# A helical minibinder against ribonuclease VapC

The target, ribonuclease VapC from Alphaproteobacteria: MFSLDATTVVDFLRRPSPELVQRMAAAQRAGDLVICAVVLFELSYGAARKAHPTHLDRLNDFLDGGVTVLELDTADAWAAGQIRAELERNGQGIGPFDTLIAGQAKRRGLTLVTSNIREFARVPGLALEDWRA

The starting binder, 74 residues long: SEEEEILEAAIEIVQAEEDEVIRELEALQASSSSSSSKEEKKKKIEKLLEILQNLIIKAFKLKKKLKKEEEENQ

Predicted structure:
């Protein structure tokens, strides 16, 4: 199961690389694509700010087309809070939305797909991939 | 149900089209080219990527319809 962050979804919808489209097709066929509800928030905010009709249509098609949106449950929120505190103690804090995304992915055993490898790599035991290559 | 079978077949057709585009993309990426034909190769790759992107989105839409149909028949 792959949890896509906002950077991966935006890259796919704008100018996907050959690697990105092939990985997306394979994961979609397997039914292995999810997004955290916080990622949906980020995508919704980004689309609302830009107000580009063709980008909105493609985002809506992508979201309506069967990517499973995972709600943030109590255990996800607890795990994210623990990760945030641990990272801050070590001087390696990441953004609060990123801690929610990472917390859900780690707790649920999901591989997080992101172009922000350097930031998310700070989270111990989080499986990461970057499909831009 | 008959509706579910139709949707399953449509998904298979779209995925077969994805596979054909992927094979064409892979063959194009493996080919040797001069610098002038390199621009033509790049344009072809970009066109194939756009086609594949649209097929992936179409498969998403069909899978969503199938899931809805399966839930209504439960």
């Amino acid at each position: 199961m792959f949890s896509l962050d906002a950077t991966t979804v935006v890259d796919f919808l704008r100018r996907p690389s050959p690697e990105l489209v092939q990985r997306m097709a394979a994961a979609q066929r397997a039914g292995d694509l999810v997004i955290c509800a916080v990622v949906l928030f980020e995508l919704s905010y980004g689309a609302a700010r830009k107000a580009h009709p063709t980008h909105l249509d493609r985002l809506n098609d992508f979201l309506d087309g069967g990517v499973t949106v995972l709600e943030l449950d109590t255990a996800d929120a607890w795990a994210a809070g623990q990760i945030r505190a641990e990272l801050e103690r070590n001087g390696q804090g990441i953004g609060p939305f990123d801690t929610l995304i990472a917390g859900q992915a780690k707790r649920r055993g999901l591989t997080l797909v992101t172009s922000n490898i350097r930031e998310f790599a700070r989270v111990p035991g989080l499986a990461l991939e970057d499909w831009r290559a | 149900s008959e509706e579910e079978e139709i949707l399953e077949a449509a998904i298979e057709i779209v995925q077969a089209e994805e596979d054909e585009v992927i094979r064409e993309l892979e063959a194009l990426q493996a080919s040797s080219s001069s610098s002038s034909s390199k621009e033509e190769k790049k344009k072809k790759i970009e066109k194939l990527l756009e086609i594949l992107q649209n097929l992936i989105i179409k498969a998403f839409k069909l899978k969503k319809k199938l899931k809805k149909e399966e839930e209504e028949n439960q």

The site is mostly helical. The target's Phe12, Val21, Ala25, Leu33 and Phe62 form a hydrophobic patch, bordered by Pro16 to Pro18, by Gln28 and Arg29, and by the acidic Asp61 and Asp64. The binder lays its second helix across the patch, while its first helix reaches the target's Pro18, Gln22 and Arg29. All structures here are computed, as is every verdict on whether an edit helps, harms or preserves binding; nothing is measured.

## Along the second helix

The first variant has leucine in place of the binder's Lys38, and predicted binding is unchanged. Neither side chain makes a steady contact with the target, so the lost charge probably has little bearing on the interface.

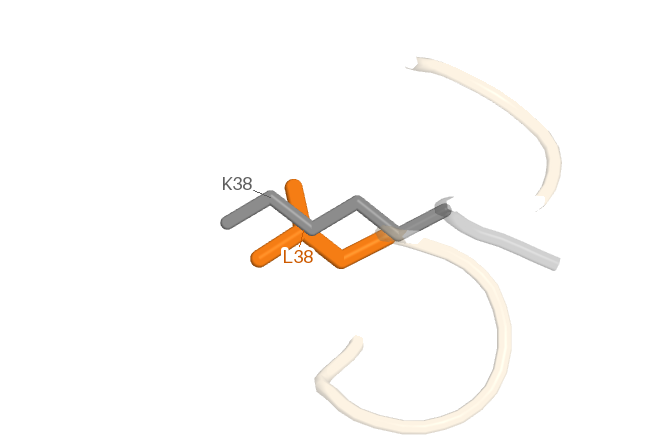
Leucine in place of binder Lys38, with the old side chain gray and the new one orange; target residues, blue in the other close-ups, are too distant to be drawn. Dashes in these pictures mark polar contacts in a single prediction; some don't hold up in repeat predictions, and the text doesn't count them.

With phenylalanine in place of the binder's Ile56, the modelled interaction gets weaker. Isoleucine nestles against the target's Phe12, Val21 and Ala25, with a backbone hydrogen bond to Gln28. The variant cannot be placed reliably on the target, and my guess is that the ring is too bulky for this space.

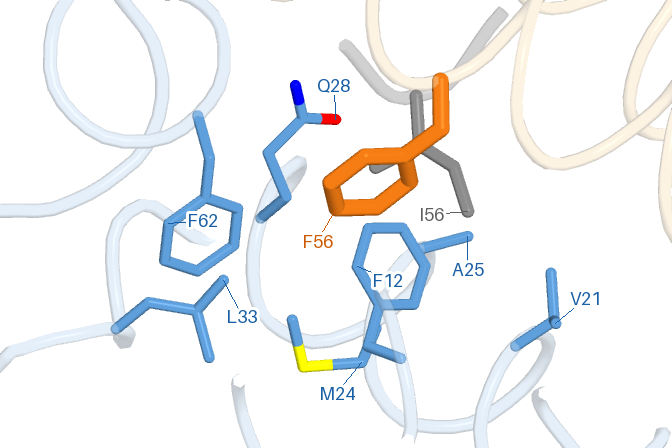
Phenylalanine in place of binder Ile56, among target residues including Phe12, Val21 and Ala25.

Tyrosine in place of the binder's Phe60 ranks lower. The original ring lies against the target's Gln28, Leu33, Phe62, Gly65 and Gly66. Tyrosine adds only a hydroxyl, yet the binding geometry becomes uncertain, perhaps because that group finds neither room nor a hydrogen-bond partner.

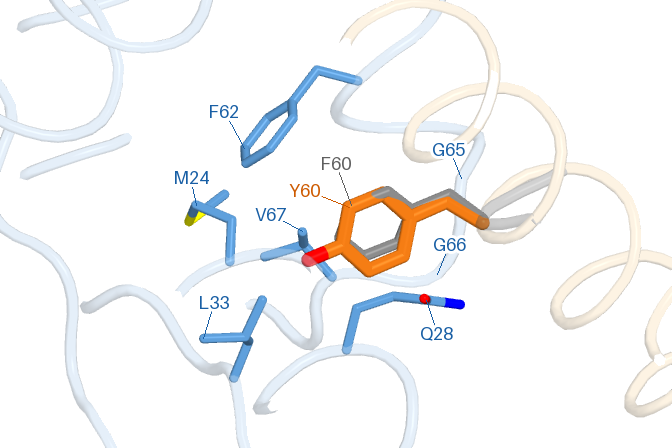
Tyrosine in place of binder Phe60, with target residues including Gln28, Leu33 and Phe62.

Aspartate in place of the binder's Glu46 leaves predicted binding about where it was. Glutamate only grazes the target's Arg15, so little is given up when the shorter acid makes no steady contact.

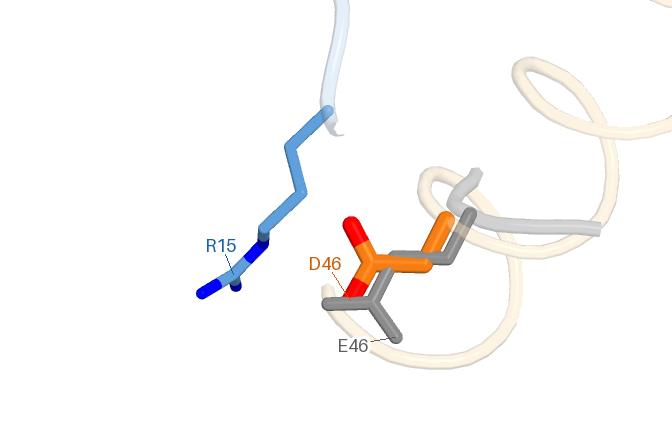
Aspartate in place of binder Glu46, near target Arg15.

Predicted binding is reduced by methionine in place of the binder's Leu49. Leucine rests on the target's Ser17, Pro18 and Val21, whereas the variant has no dependable bound arrangement. Both residues are hydrophobic, so the longer, more flexible chain may simply be a poorer fit.

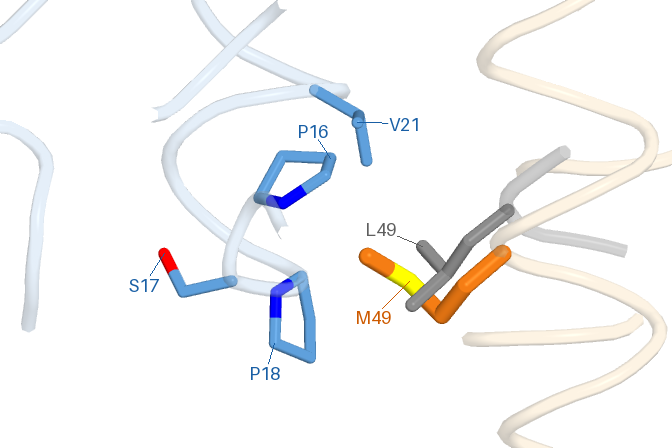
Methionine in place of binder Leu49, beside target Pro16, Ser17, Pro18 and Val21.

The variant with proline in place of the binder's Lys64 ranks lower. Lysine lies against the target's Asp64, forming a salt bridge and a hydrogen bond to its backbone. Proline can make neither bond and tends to disrupt helices; either could explain why the modelled complex becomes unreliable.

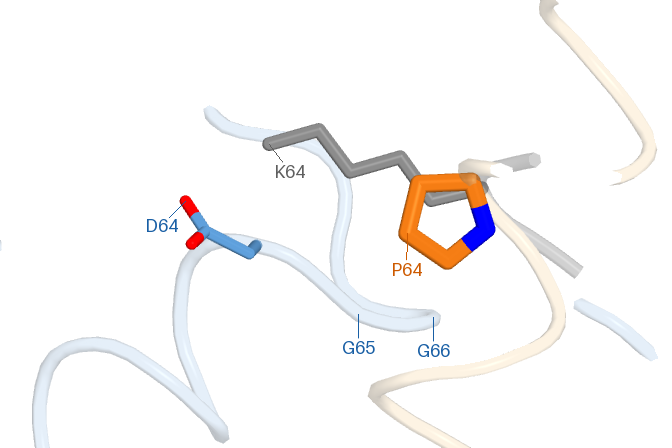
Proline in place of binder Lys64, near target Asp64, Gly65 and Gly66.

Leucine in place of the binder's Ala59 makes no real difference to predicted binding. It turns a glancing touch on the target's Gln28 into proper packing, but covering more of this polar residue apparently earns little. The starting design remains the running best.

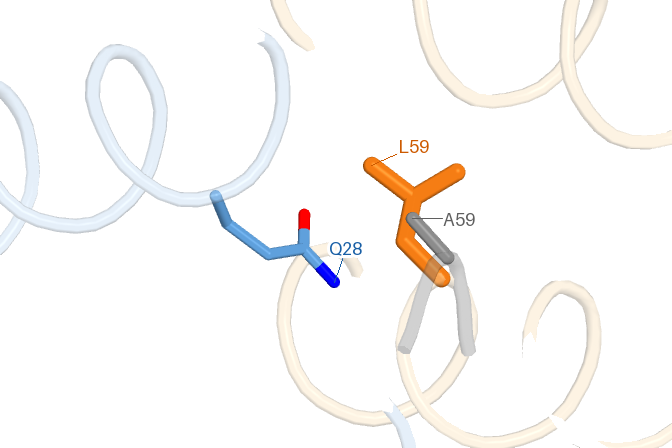
Leucine in place of binder Ala59, next to target Gln28.

## The charged borders

With serine in place of Glu18 in the binder's first helix, the modelled interaction holds about steady. The salt bridge to the target's Arg29 disappears, and elsewhere the binder's Ile57 comes away from target Phe12 and Asp61. The bridge seems dispensable, possibly because the binder's Asp19 also pairs with that arginine. The edit is not kept.

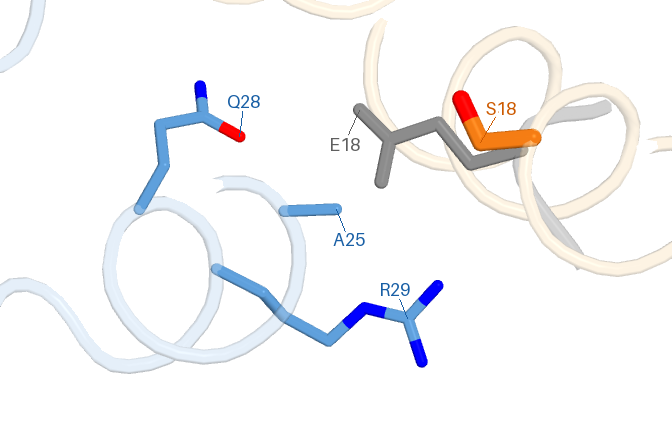
Serine in place of binder Glu18, with target Ala25, Gln28 and Arg29.

Lysine in place of the binder's Ile57 weakens the modelled interaction. Isoleucine sits against the target's Phe12 and Asp61, and with lysine no convincing placement emerges. The nearby acid might seem to invite a positive charge, but that charge would probably also crowd the target's Phe12 and Arg58.

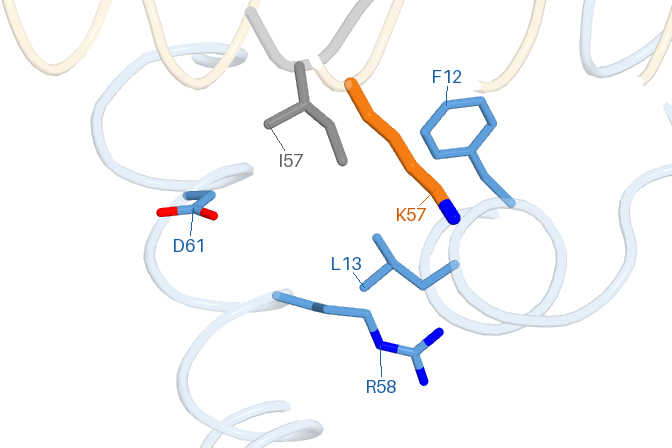
Lysine in place of binder Ile57, among target Phe12, Leu13, Arg58 and Asp61.

The next variant combines phenylalanine in place of the binder's Gln15 with histidine in place of its Lys61, and predicted binding is greatly improved. Phe15 keeps glutamine's packing and backbone hydrogen bond with the target's Arg29, and its flat ring may suit the arginine better. Lys61 had a salt bridge to target Asp61 and a backbone hydrogen bond to Gly65; histidine instead hydrogen-bonds to both the side chain and backbone of Asp61 and leans on Asp64 and Gly65. Elsewhere, binder Ile56 gains packing on target Gln28, while binder Ile57, Phe60 and Lys64 lose some of theirs. Neither edit is tested alone, so the credit cannot be divided. Both carry forward in the new running best.

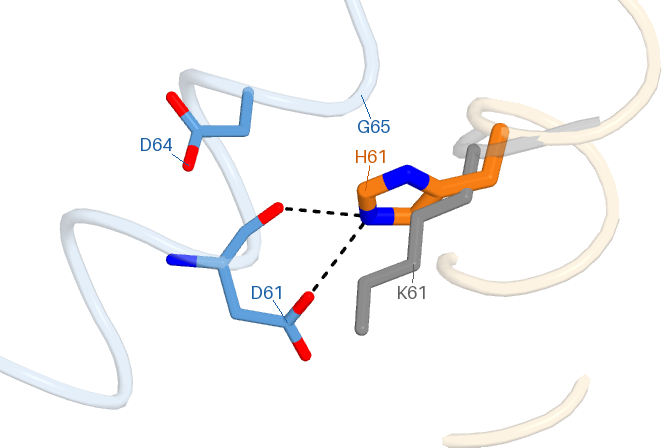
Histidine in place of binder Lys61, with target Asp61, Asp64 and Gly65.

## The corner around Pro18

Valine in place of the binder's Leu49 makes the modelled interaction much stronger. In the running best, leucine touches the target's Ser17 and Pro18; valine meets Pro16, Pro18 and Val21. The binder's Phe15, Leu52 and Gln53 gain packing on target Gln28, Gln22 and Pro16 respectively, while its Ile22, Leu25 and Gln29 give up contacts with target Gln22 or Pro18. I infer that a shorter side chain lets the second helix settle more snugly, which would also fit the methionine result. This variant becomes the running best.

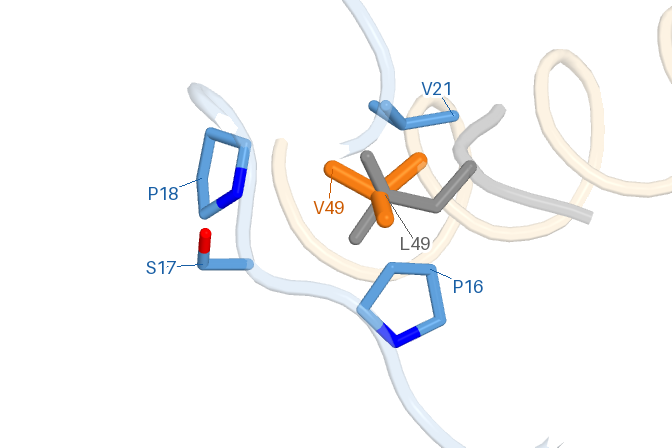
Valine in place of binder Leu49, beside target Pro16, Ser17, Pro18 and Val21.

Tryptophan in place of the binder's new Val49 ranks lower. The indole keeps the target's Pro18 and Val21 but trades Pro16 for Gln22. Although binder Phe60 gains target Met24, the binder's Leu25 and Leu52 lose target Gln22, and its Gln53 loses a hydrogen bond to the backbone of target Leu13. The bulk seems to displace useful neighbours, and valine stays.

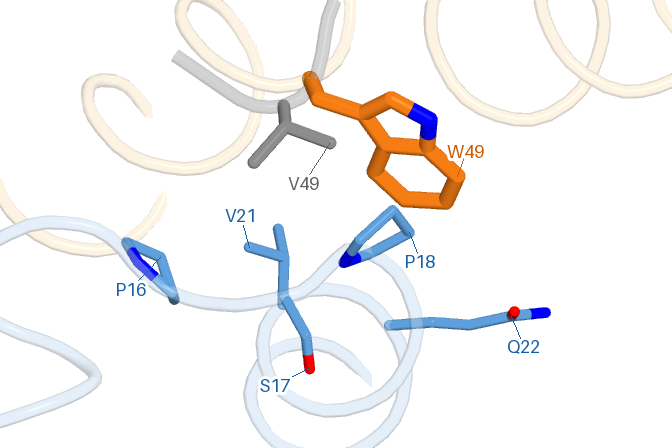
Tryptophan in place of binder Val49, with target Pro16, Ser17, Pro18, Val21 and Gln22.

## The Phe12 patch and the periphery

Glycine in place of the binder's Ser35, together with histidine in place of its Ile57, leaves predicted binding essentially unchanged. Position 35 has no steady target contact either way. Histidine lies against the target's Phe12 and Arg58 as isoleucine does, and binder Lys64 picks up packing on target Asp61. A largely uncharged ring thus appears tolerable where lysine is not, but neither edit is kept.

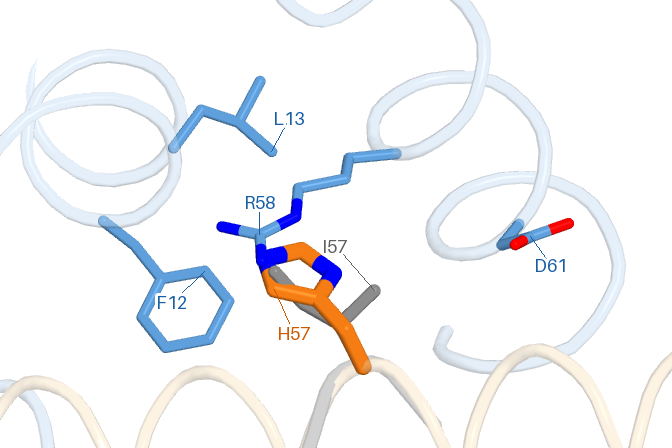
Histidine in place of binder Ile57, among target Phe12, Leu13, Arg58 and Asp61.

A variant with glutamine in place of the binder's Glu26 ranks level with the running best. A faint contact with the target's Gln22 becomes a hydrogen bond, and binder Glu46 gains a salt bridge to target Arg15. Such peripheral bonds may do little more than replace bonds to water, and the edit is left behind.

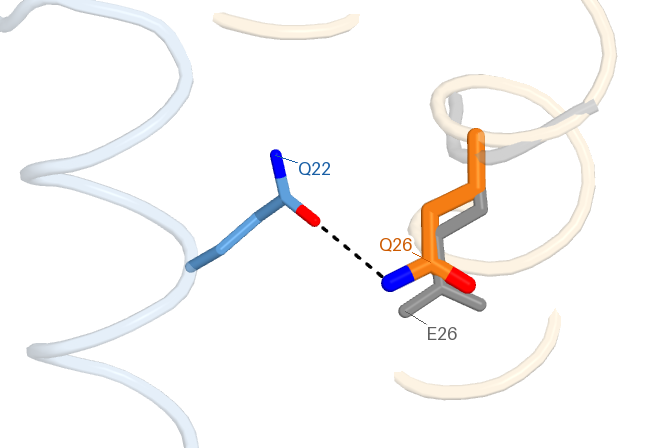
Glutamine in place of binder Glu26, next to target Gln22.

Phenylalanine in place of the binder's Ile57, paired with glutamine in place of its Phe60, sharply reduces predicted binding. Phe57 keeps the target's Phe12 and exchanges Arg58 for Leu13, Asp61 and Phe62. Gln60 keeps target Gln28 and Gly66 and hydrogen-bonds to the backbone of Phe62, but loses the ring's packing on Phe12, Leu33, Asp61, Phe62 and Gly65. Binder Phe15 also leaves target Gln28, and binder Gln53 and Asn54 lose hydrogen bonds to target Leu13 and Arg58. Removing the ring at 60 is a plausible cause, though the two edits cannot be separated.

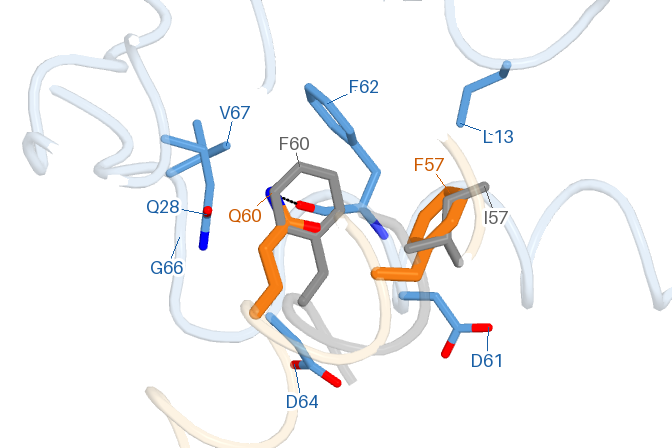
Phenylalanine and glutamine in place of binder Ile57 and Phe60, with target residues including Leu13, Gln28, Asp61 and Phe62.

With valine in place of the binder's Ile45, the modelled interaction is much the same. Both side chains merely brush the target's Pro18, so one carbon fewer probably matters little, and the running best stands.

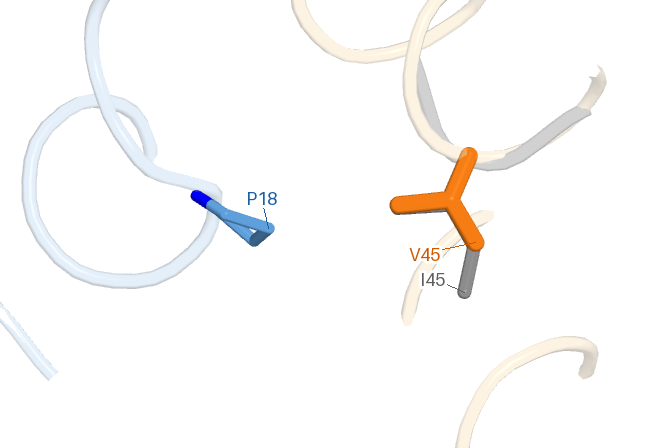
Valine in place of binder Ile45, near target Pro18.

## The whole interface

The best design overall carries Phe15, Val49 and His61. It ranks far higher than the starting binder, and its interface is predicted with confidence.

Its sequence: SEEEEILEAAIEIVFAEEDEVIRELEALQASSSSSSSKEEKKKKIEKLVEILQNLIIKAFHLKKKLKKEEEENQ

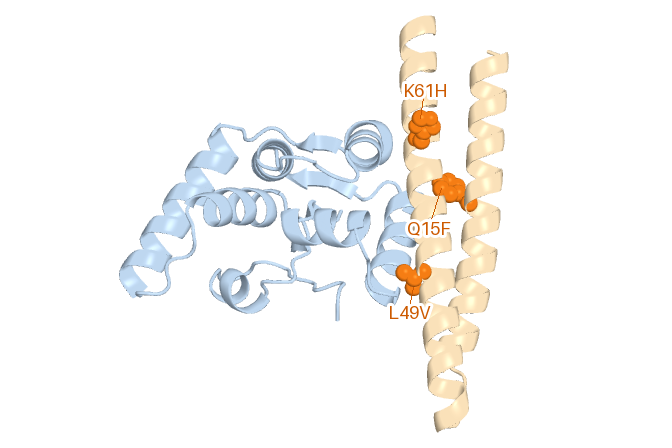
The final complex, with the target pale blue, the binder pale orange and the side chains that differ from the start as orange spheres.

The predictions favor a closely fitted hydrophobic face on the binder's second helix. That means a compact, branched valine at 49 against the target's Pro16, Pro18 and Val21, isoleucine at 56 over its Phe12 and Ala25, and phenylalanine at 60 against its Leu33 and Phe62. Binder position 57, beside target Phe12, suits isoleucine and appears to accept histidine.

Around that face, the favored design has phenylalanine at 15 on the target's Arg29 and histidine at 61 on its Asp61, edits supported only as a pair. It also retains binder Gln53 bonded to the target backbone, Asp19 paired with target Arg29, and Lys64 paired with target Asp61 and Asp64. The predictions argue against long or bulky side chains at binder position 49, phenylalanine at 56, lysine at 57, tyrosine and probably other polar replacements at 60, and proline at 64. Extra contacts at the periphery bring no clear predicted gain.